The residue that stands out at this site is a leucine on the target's helix. It is greasy, exposed and flanked by a strand that carries two glutamates, so a binder has to offer it something oily while also answering negative charge close by. The target is the Pcc1-like subunit of the KEOPS complex from an unclassified member of the Halobacteriales, and the binder is a nanobody.

Target sequence: MMILHKTRGDQHATERTFRVRTAIRVPRNDGSELLADATRRVETTEGVDSAEVVELHGVDPGLSATTVRLEIRVDAKLEVAVLERRLADAPGVETVGNVERE
Starting nanobody: QVQLVESGGGLVQAGGSLRLSCAASRRSSLLYAMAWFRQAPGKEREFVAKINWASGRTTYGDSVKGRFTISRDNAEYLVYLQMDSLKPEDTAVYYCAAYVFVVSGGPVTKQTYWGQGTQVTVSS

Co-folded model of the target and the binder:
């Protein structure tokens, strides 16, 4: 009988697809795959269901890390503003721009 | 340069199963997807399945959806095609493809590499 905080209207949000431009810092060690690591950082962000690299705009090597500039297609049950905020806070994500719903 | 070698083709009875493998050379950390295509005699090359390398997200051609499964082993640069409930119309040469970003001082470009193919024959 008591159903509290089990579900809210927002928790039934429709799956949406977004196109995101982002720069992601990937640490340089142990032969990590640049695109796999960058994708994982987006995919493990809360509320993201899947992520797929669509374009690579550049690779900027550094001393301790390589920054990859990517365009990623993201599936999530989130509003655009929430997605943008969460991606901006994800580890290694340096910039988030052009977050657009497809 | 990515070099691809397919294996696992052969003769199988209708209703049977077969697993194809494709090994990619470990020459690029910028591999972003791998796929299988097929070509039957007298037909155009047909998309079968694709897997995005980092995410593992898959896409299938309508004629194989529900019967075929693409998967990968990131560490070994291997991609697989599990083919179940095979039909005579699945008879074809199956090709592995690798999709790679190329960074060579100018704009980033995309390149597709193809294997030589492996024959699959499904008999009634």
């Amino acid at each position: 009988m008591m159903i509290l905080h089990k579900t809210r209207g927002d928790q039934h949000a429709t799956e949406r697809t977004f196109r995101v431009r982002t720069a992601i810092r990937v640490p340089r060690n142990d032969g990590s795959e640049l695109l796999a690591d960058a994708t994982r950082r987006v995919e493990t962000t809360e509320g993201v269901d899947s992520a797929e690299v669509v374009e690579l705009h550049g690779v900027d090597p550094g001393l301790s890390a390589t920054t990859v500039r990517l365009e990623i297609r993201v599936d999530a049950k989130l509003e655009v503003a929430v997605l943008e905020r969460r991606l901006a806070d994800a580890p290694g994500v340096e910039t988030v721009g052009n977050v657009e719903r497809e | 340069q990515v070099q691809l070698v397919e294996s696992g083709g052969g003769l199988v009875q209708a209703g049977g199963s077969l697993r194809l493998s494709c090994a990619a050379s470990r020459r690029s950390s910028l591999l972003y997807a791998m796929a299988w295509f097929r070509q039957a005699p007298g037909k155009e090359r047909e998309f079968v399945a694709k897997i995005n390398w980092a995410s593992g997200r898959t896409t299938y051609g309508d004629s194989v959806k529900g019967r075929f499964t693409i998967s990968r082993d990131n560490a070994e640069y291997l991609v697989y095609l599990q083919m179940d409930s095979l039909k005579p119309e699945d008879t074809a040469v199956y090709y592995c493809a690798a999709y790679v970003f190329v960074v060579s001082g100018g704009p980033v470009t995309k390149q597709t590499y193809w294997g030589q193919g492996t024959q699959v024959t499904v008999s009634s």

Numbers simply count along each chain as shown. Both the structures and the direction of every binding change came from computation, and no experiment has checked them.

The leucine is Leu35. In the starting model, the binder's Leu30 (first loop, CDR1) and Phe101 (third loop, CDR3) both packed against it and against the target's Leu56. In CDR3, Val108 covered the target's Leu56 and His57, while Lys110 paired with its Glu55. In the second loop, CDR2, Asn52 hydrogen-bonded to the target's Glu52, Ala54 sat on its Ala36 and Thr39, and Arg57 formed salt bridges with its Glu52 and Asp75. All replacements below are in the nanobody.

Variant 1: leucine 31 to phenylalanine plus phenylalanine 101 to methionine was expected to weaken binding severely, so the start remained the best design so far. Leu31 had only grazed the target's Leu35, whereas Phe101 lay across Leu35, Val53, Glu55 and Leu56. The model no longer placed the binder reliably, so there were no new contacts to read. Losing the aromatic ring may have mattered, but the pair was not separated.

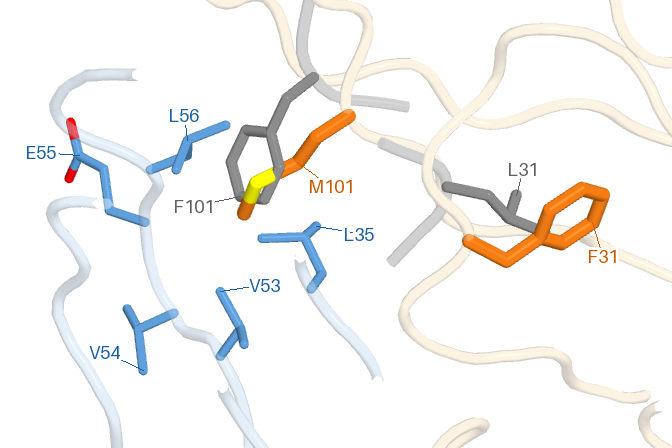
Close-up of leucine 31 to phenylalanine and phenylalanine 101 to methionine, with target residues Leu35, Val53, Val54, Glu55 and Leu56; old side chains are gray, new ones orange and target residues blue. Only one of the repeated predictions is pictured each time, with dashes for its possible hydrogen bonds; a bond that most other predictions lack is treated as absent in the text.

Variant 2: once tyrosine 32 to leucine, alanine 54 to valine and phenylalanine 101 to asparagine were in the sequence, predicted affinity was far lower, and the start stood. Tyr32 had made only slight contact with the target's Leu35. Again the predicted placement fell apart. A polar asparagine is a poor match for the oily surface Phe101 had covered, which is a likely contributor, though three changes came together.

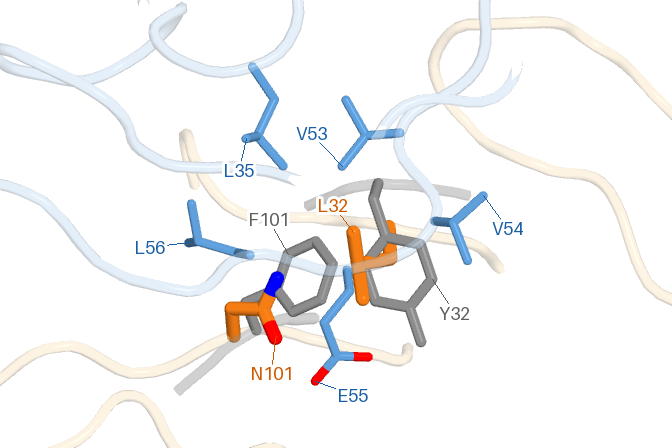
Close-up of tyrosine 32 to leucine and phenylalanine 101 to asparagine, with target residues Leu35, Val53, Val54, Glu55 and Leu56.

Variant 3: in our computational screen, phenylalanine 101 to tryptophan with valine 108 to aspartate was predicted to weaken binding drastically, leaving the start in place. Val108 had packed on the target's Leu56 and His57, and no trustworthy arrangement replaced that. Aspartate brings a negative charge to an oily patch near the target's Glu55, a plausible problem, but the tryptophan could have contributed too.

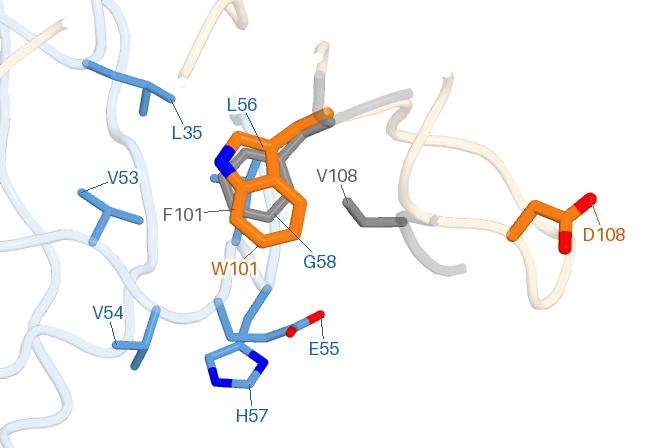
Close-up of phenylalanine 101 to tryptophan and valine 108 to aspartate, with target residues Leu35, Val53, Val54, Glu55, Leu56, His57 and Gly58.

Variant 4: tried asparagine 52 to tyrosine and alanine 54 to proline; binding to the target rose, per model, and this became the best design so far. Tyr52 gave up the hydrogen bond to the target's Glu52 but still packed on it. Pro54 covered Leu35 and Thr39 where Ala54 had covered Ala36 and Thr39. Arg57 lost its salt bridge with Asp75. The larger nonpolar surface in CDR2 probably outweighed those polar losses.

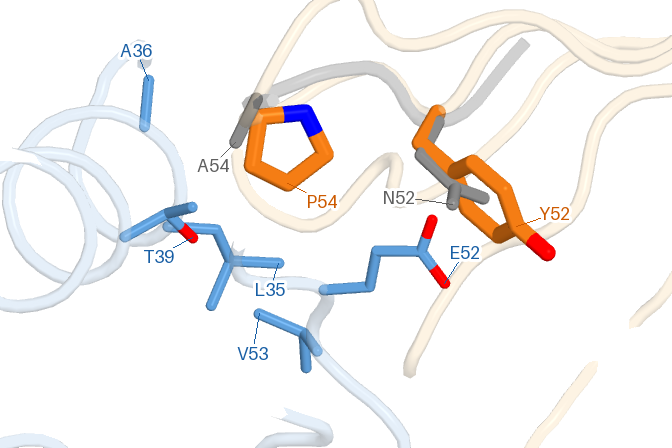
Close-up of asparagine 52 to tyrosine and alanine 54 to proline, with target residues Leu35, Ala36, Thr39, Glu52 and Val53.

Variant 5: there was reason to expect that proline 54 to alanine plus proline 107 to threonine made binding weaker, so variant 4 stayed on top. Position 107, in CDR3, had no steady contact with the target before or after. Ala54 kept Thr39 but lost Leu35, and Arg57 no longer packed on Glu52. The smaller side chain at 54 is the likelier cause.

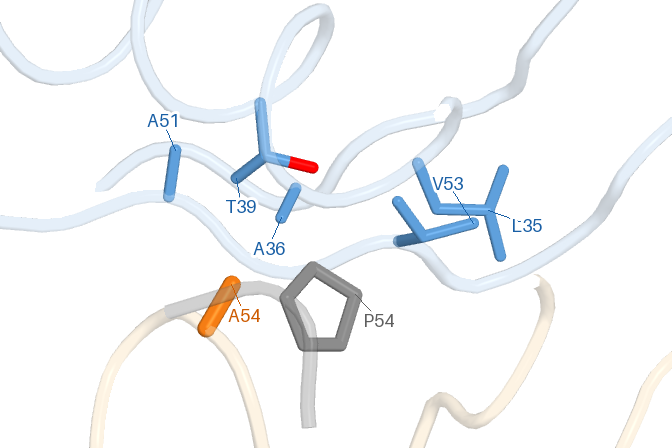
Close-up of proline 54 to alanine, with target residues Leu35, Ala36, Thr39, Ala51 and Val53.

Variant 6: with tyrosine 52 to serine and proline 54 to alanine in place, the binder was predicted to underperform the best design so far, which was kept. Ser52 both packed on and hydrogen-bonded to the target's Glu52, Ala54 touched Ala36 and Thr39, and Arg57 regained Asp75. So there were more polar contacts and still a worse prediction, which suggests that the lost side-chain bulk counted for more.

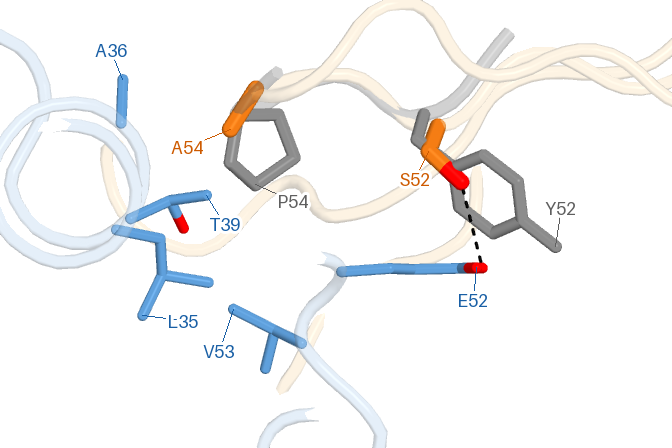
Close-up of tyrosine 52 to serine and proline 54 to alanine, with target residues Leu35, Ala36, Thr39, Glu52 and Val53.

Variant 7: serine 29 to tyrosine with leucine 30 to glutamate was expected to weaken binding, and variant 4 was retained. The Ser29 side chain had hydrogen-bonded to the backbone of the target's Gly31; Tyr29 held nothing steadily. Glu30 still lay against Leu34, Leu35 and Leu56, but a charge among leucines is a poor match. That may be why a new salt bridge from Arg57 to the target's Glu43 did not rescue it.

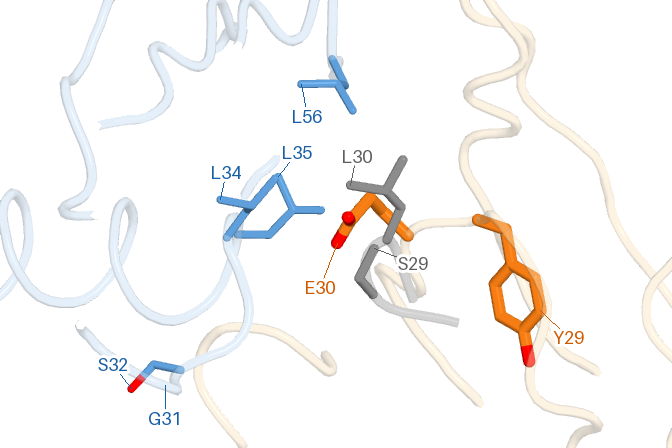
Close-up of serine 29 to tyrosine and leucine 30 to glutamate, with target residues Gly31, Ser32, Leu34, Leu35 and Leu56.

Variant 8: once proline 54 to leucine and valine 103 to methionine were in the sequence, predicted affinity was about unchanged, and the two were not carried forward. Leu54 kept the target's Leu35 and Thr39 and added Ala36, while Met103, in CDR3, settled on Val59. Ser29 lost its packing on Gly31. Another sizeable oily side chain at 54 seems to do a similar job to proline.

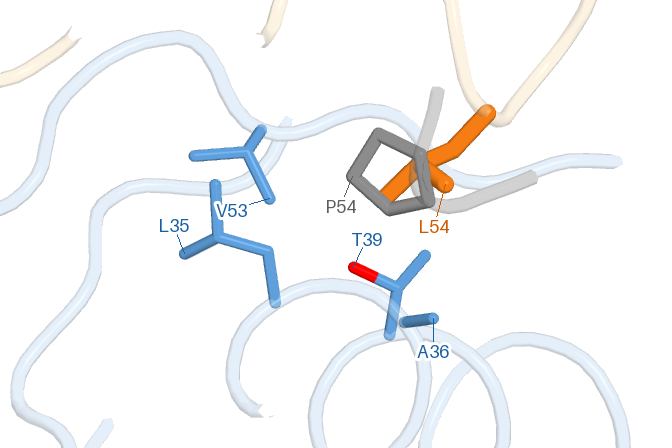
Close-up of proline 54 to leucine, with target residues Leu35, Ala36, Thr39 and Val53.

Variant 9: in our computational screen, proline 54 to alanine, serine 55 to threonine and glutamine 111 to tyrosine were together predicted to weaken binding, so variant 4 held. Ala54 again lost the target's Leu35, touching Ala36 and Thr39 instead. Thr55 packed on Glu43, and position 111 made no steady contact either way. The shrinkage at 54 is again a fair suspect, not a proven one.

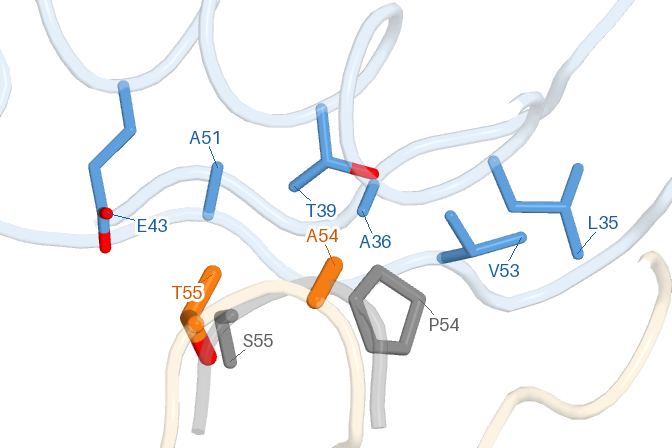
Close-up of proline 54 to alanine and serine 55 to threonine, with target residues Leu35, Ala36, Thr39, Glu43, Ala51 and Val53.

Variant 10: tried proline 54 to valine and serine 55 to phenylalanine; binding dropped, per model, and variant 4 remained the reference. Val54 held the target's Leu35 and gained Ala36 but let go of Thr39. Phe55 packed on Glu43, where an oily ring gives a negative charge no partner. Ser29 also lost its contacts with Gly31. Which change did the damage is unclear.

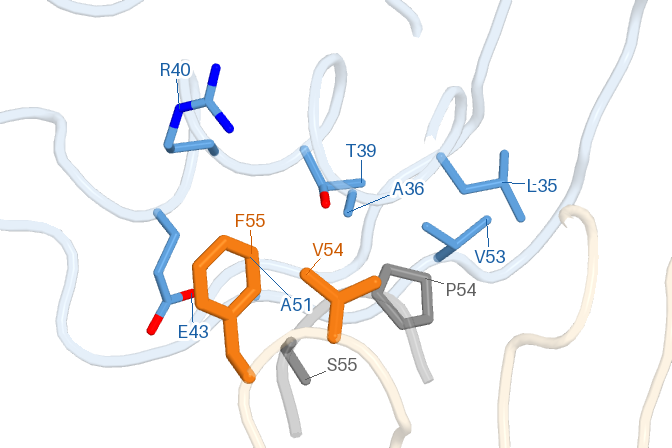
Close-up of proline 54 to valine and serine 55 to phenylalanine, with target residues Leu35, Ala36, Thr39, Arg40, Glu43, Ala51 and Val53.

Variant 11: there was reason to expect that tyrosine 52 to tryptophan plus serine 55 to arginine made binding weaker, and again nothing was carried forward. On paper it looked good: Trp52 still packed on the target's Glu52, Arg55 formed a salt bridge with Glu43, and Pro54 added Ala36. The contacts do not explain the result.

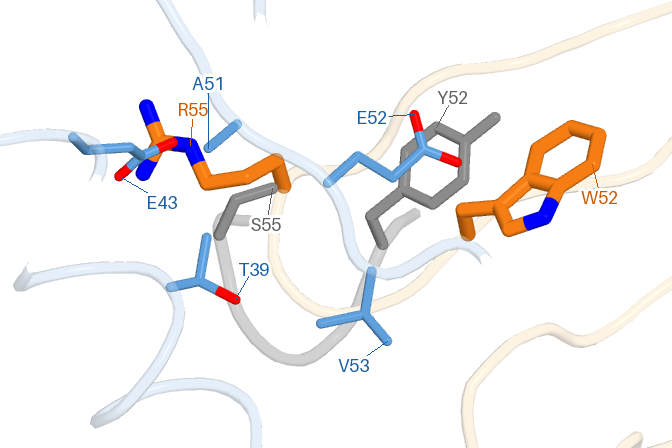
Close-up of tyrosine 52 to tryptophan and serine 55 to arginine, with target residues Thr39, Glu43, Ala51, Glu52 and Val53.

Variant 12: with tyrosine 32 to methionine and tyrosine 52 to lysine in place, the binder was predicted to outperform the best design so far and took over that role. Oddly, Met32 had no steady contact and Lys52 only brushed the target's Glu52, while Pro54 lost Thr39. Arg57 did gain a salt bridge with Glu43 and packing on Ser50. That may have helped, but the contacts account for the gain only in part.

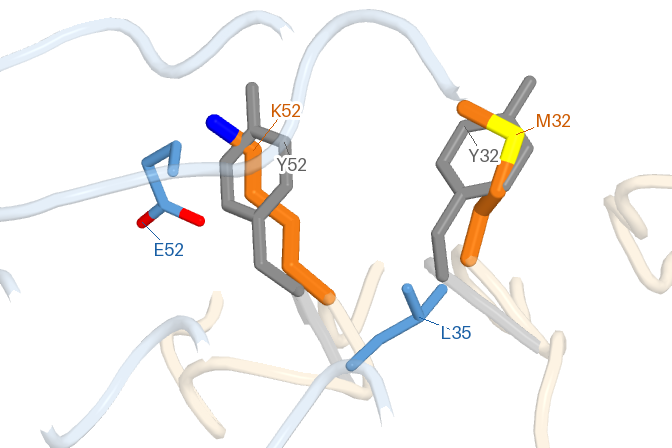
Close-up of tyrosine 32 to methionine and tyrosine 52 to lysine, with target residues Leu35 and Glu52.

Variant 13: leucine 30 to isoleucine with phenylalanine 101 to asparagine was expected to weaken binding badly, so variant 12 stayed the best. Leu30 had packed on the target's Leu35 and Leu56, and the model could not settle on a position for the binder afterwards. As in variant 2, a small polar group stood in for Phe101's ring, the likelier culprit given how mild the change at 30 was.

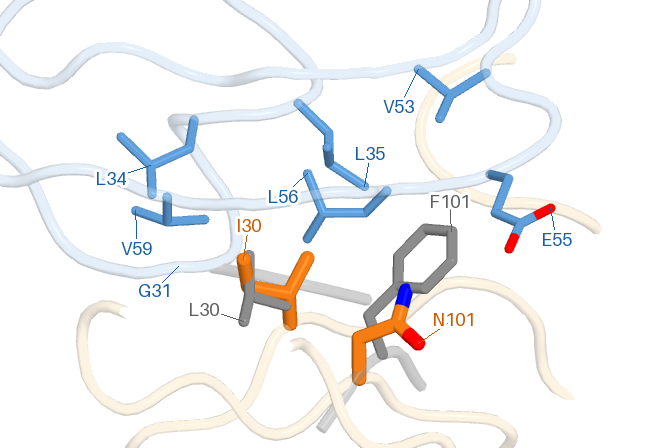
Close-up of leucine 30 to isoleucine and phenylalanine 101 to asparagine, with target residues Gly31, Leu34, Leu35, Val53, Glu55, Leu56 and Val59.

Variant 14: once serine 29 to alanine and phenylalanine 101 to tryptophan were in the sequence, predicted affinity was lower, and variant 12 was kept. Trp101 touched the same four target residues as Phe101: Leu35, Val53, Glu55 and Leu56. Ala29 lost Ser29's light contacts, Arg57 lost Ser50, and Lys52 ended up near the target's Arg73, a like charge. These small losses may add up, but none is decisive.

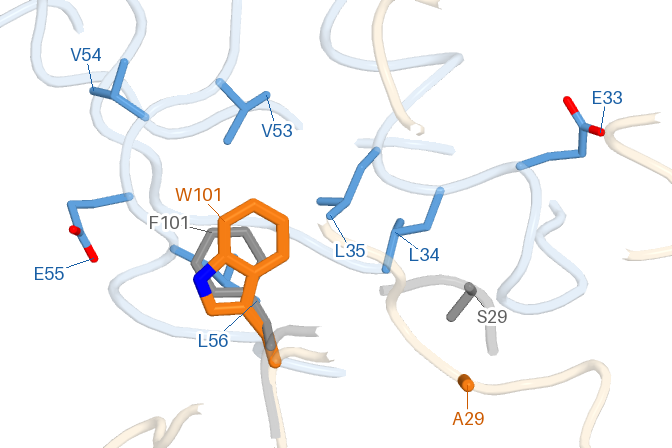
Close-up of serine 29 to alanine and phenylalanine 101 to tryptophan, with target residues Glu33, Leu34, Leu35, Val53, Val54, Glu55 and Leu56.

Variant 15: in our computational screen, leucine 31 to phenylalanine, lysine 52 to tyrosine and serine 55 to threonine were together predicted to strengthen binding, giving a new best design so far. Tyr52 packed on the target's Thr39 and Glu52, and its side chain hydrogen-bonded to Thr39 and to the backbone of Val53. Thr55 swapped a hydrogen bond with Glu52 for packing on Thr39. Phe31 still only skimmed Leu35. Nearby, Met32 reached Val54 and Lys50 paired with Glu52. Tyrosine's mix of ring and hydroxyl probably helped, though the credit is shared.

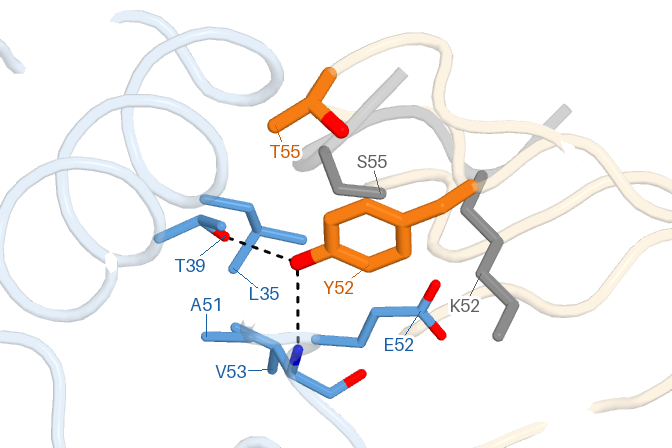
Close-up of lysine 52 to tyrosine and serine 55 to threonine, with target residues Leu35, Thr39, Ala51, Glu52 and Val53.

Variant 16: tried threonine 55 to serine and valine 108 to isoleucine; binding dropped, per model, and variant 15 was kept. Ser55 lost the firm packing on the target's Thr39, and Ile108 traded His57 for Gly58 while holding Leu56. Met32's contact with Val54, Lys50's salt bridge with Glu52 and Tyr52's hydrogen bond to Thr39 also went. The missing methyl group at 55 may have loosened CDR2, but the isoleucine was not tested alone.

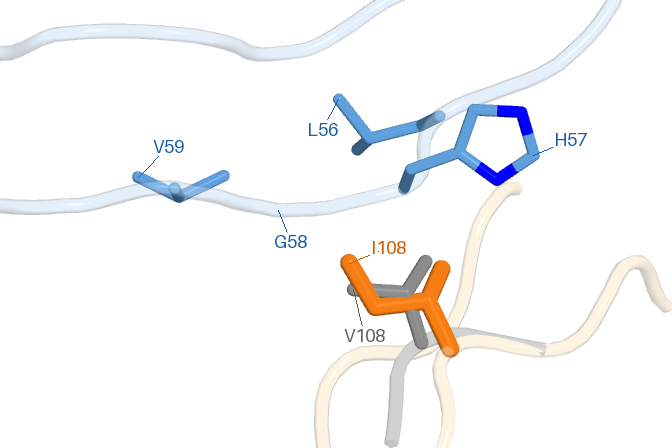
Close-up of valine 108 to isoleucine, with target residues Leu56, His57, Gly58 and Val59.

That left variant 15 as the overall best, predicted to bind far better than the start, with a confidently modelled interface.

Final nanobody: QVQLVESGGGLVQAGGSLRLSCAASRRSSLFMAMAWFRQAPGKEREFVAKIYWPTGRTTYGDSVKGRFTISRDNAEYLVYLQMDSLKPEDTAVYYCAAYVFVVSGGPVTKQTYWGQGTQVTVSS

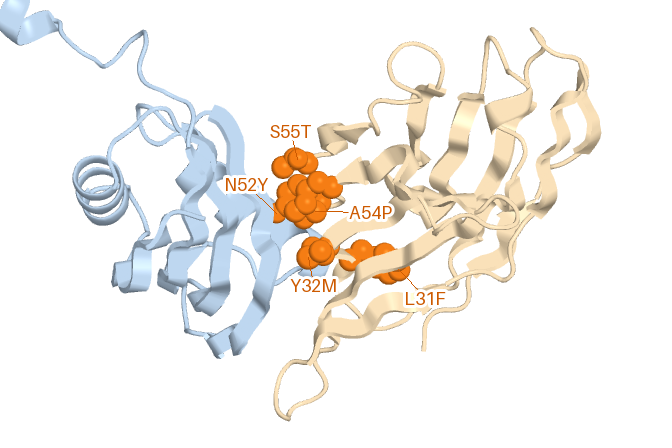
The whole final complex, with the target in pale blue, the binder in pale orange and the side chains that differ from the start as orange spheres.

So what does this target want? The predictions favor an aromatic anchor at 101 against the target's Leu35, Val53 and Leu56. Phenylalanine was never beaten there: asparagine and methionine came with collapses, and tryptophan fared badly twice, always alongside another change. Keep Leu30 and Val108 oily, since no replacement at either position came with a gain, and keep charge away from those leucines.

In CDR2, position 54 seems to need nonpolar bulk. Proline or leucine looked suitable, while alanine was in a weaker design all three times it replaced proline. Tyrosine suited 52 best in the final setting, although lysine arrived with a gain too, so that preference depends on context. At 55, threonine looked good beside Tyr52 and Pro54, while phenylalanine and arginine appeared only in weaker designs.

Finally, keep the positive charges. Lys50, Arg57 and Lys110 face the target's Glu43, Glu52 and Glu55 in the final model. None of them was ever replaced, so their value is inferred from contacts alone. Extra polar contacts did not make up for lost packing in variant 6, so the predictions favor securing the oily surface first.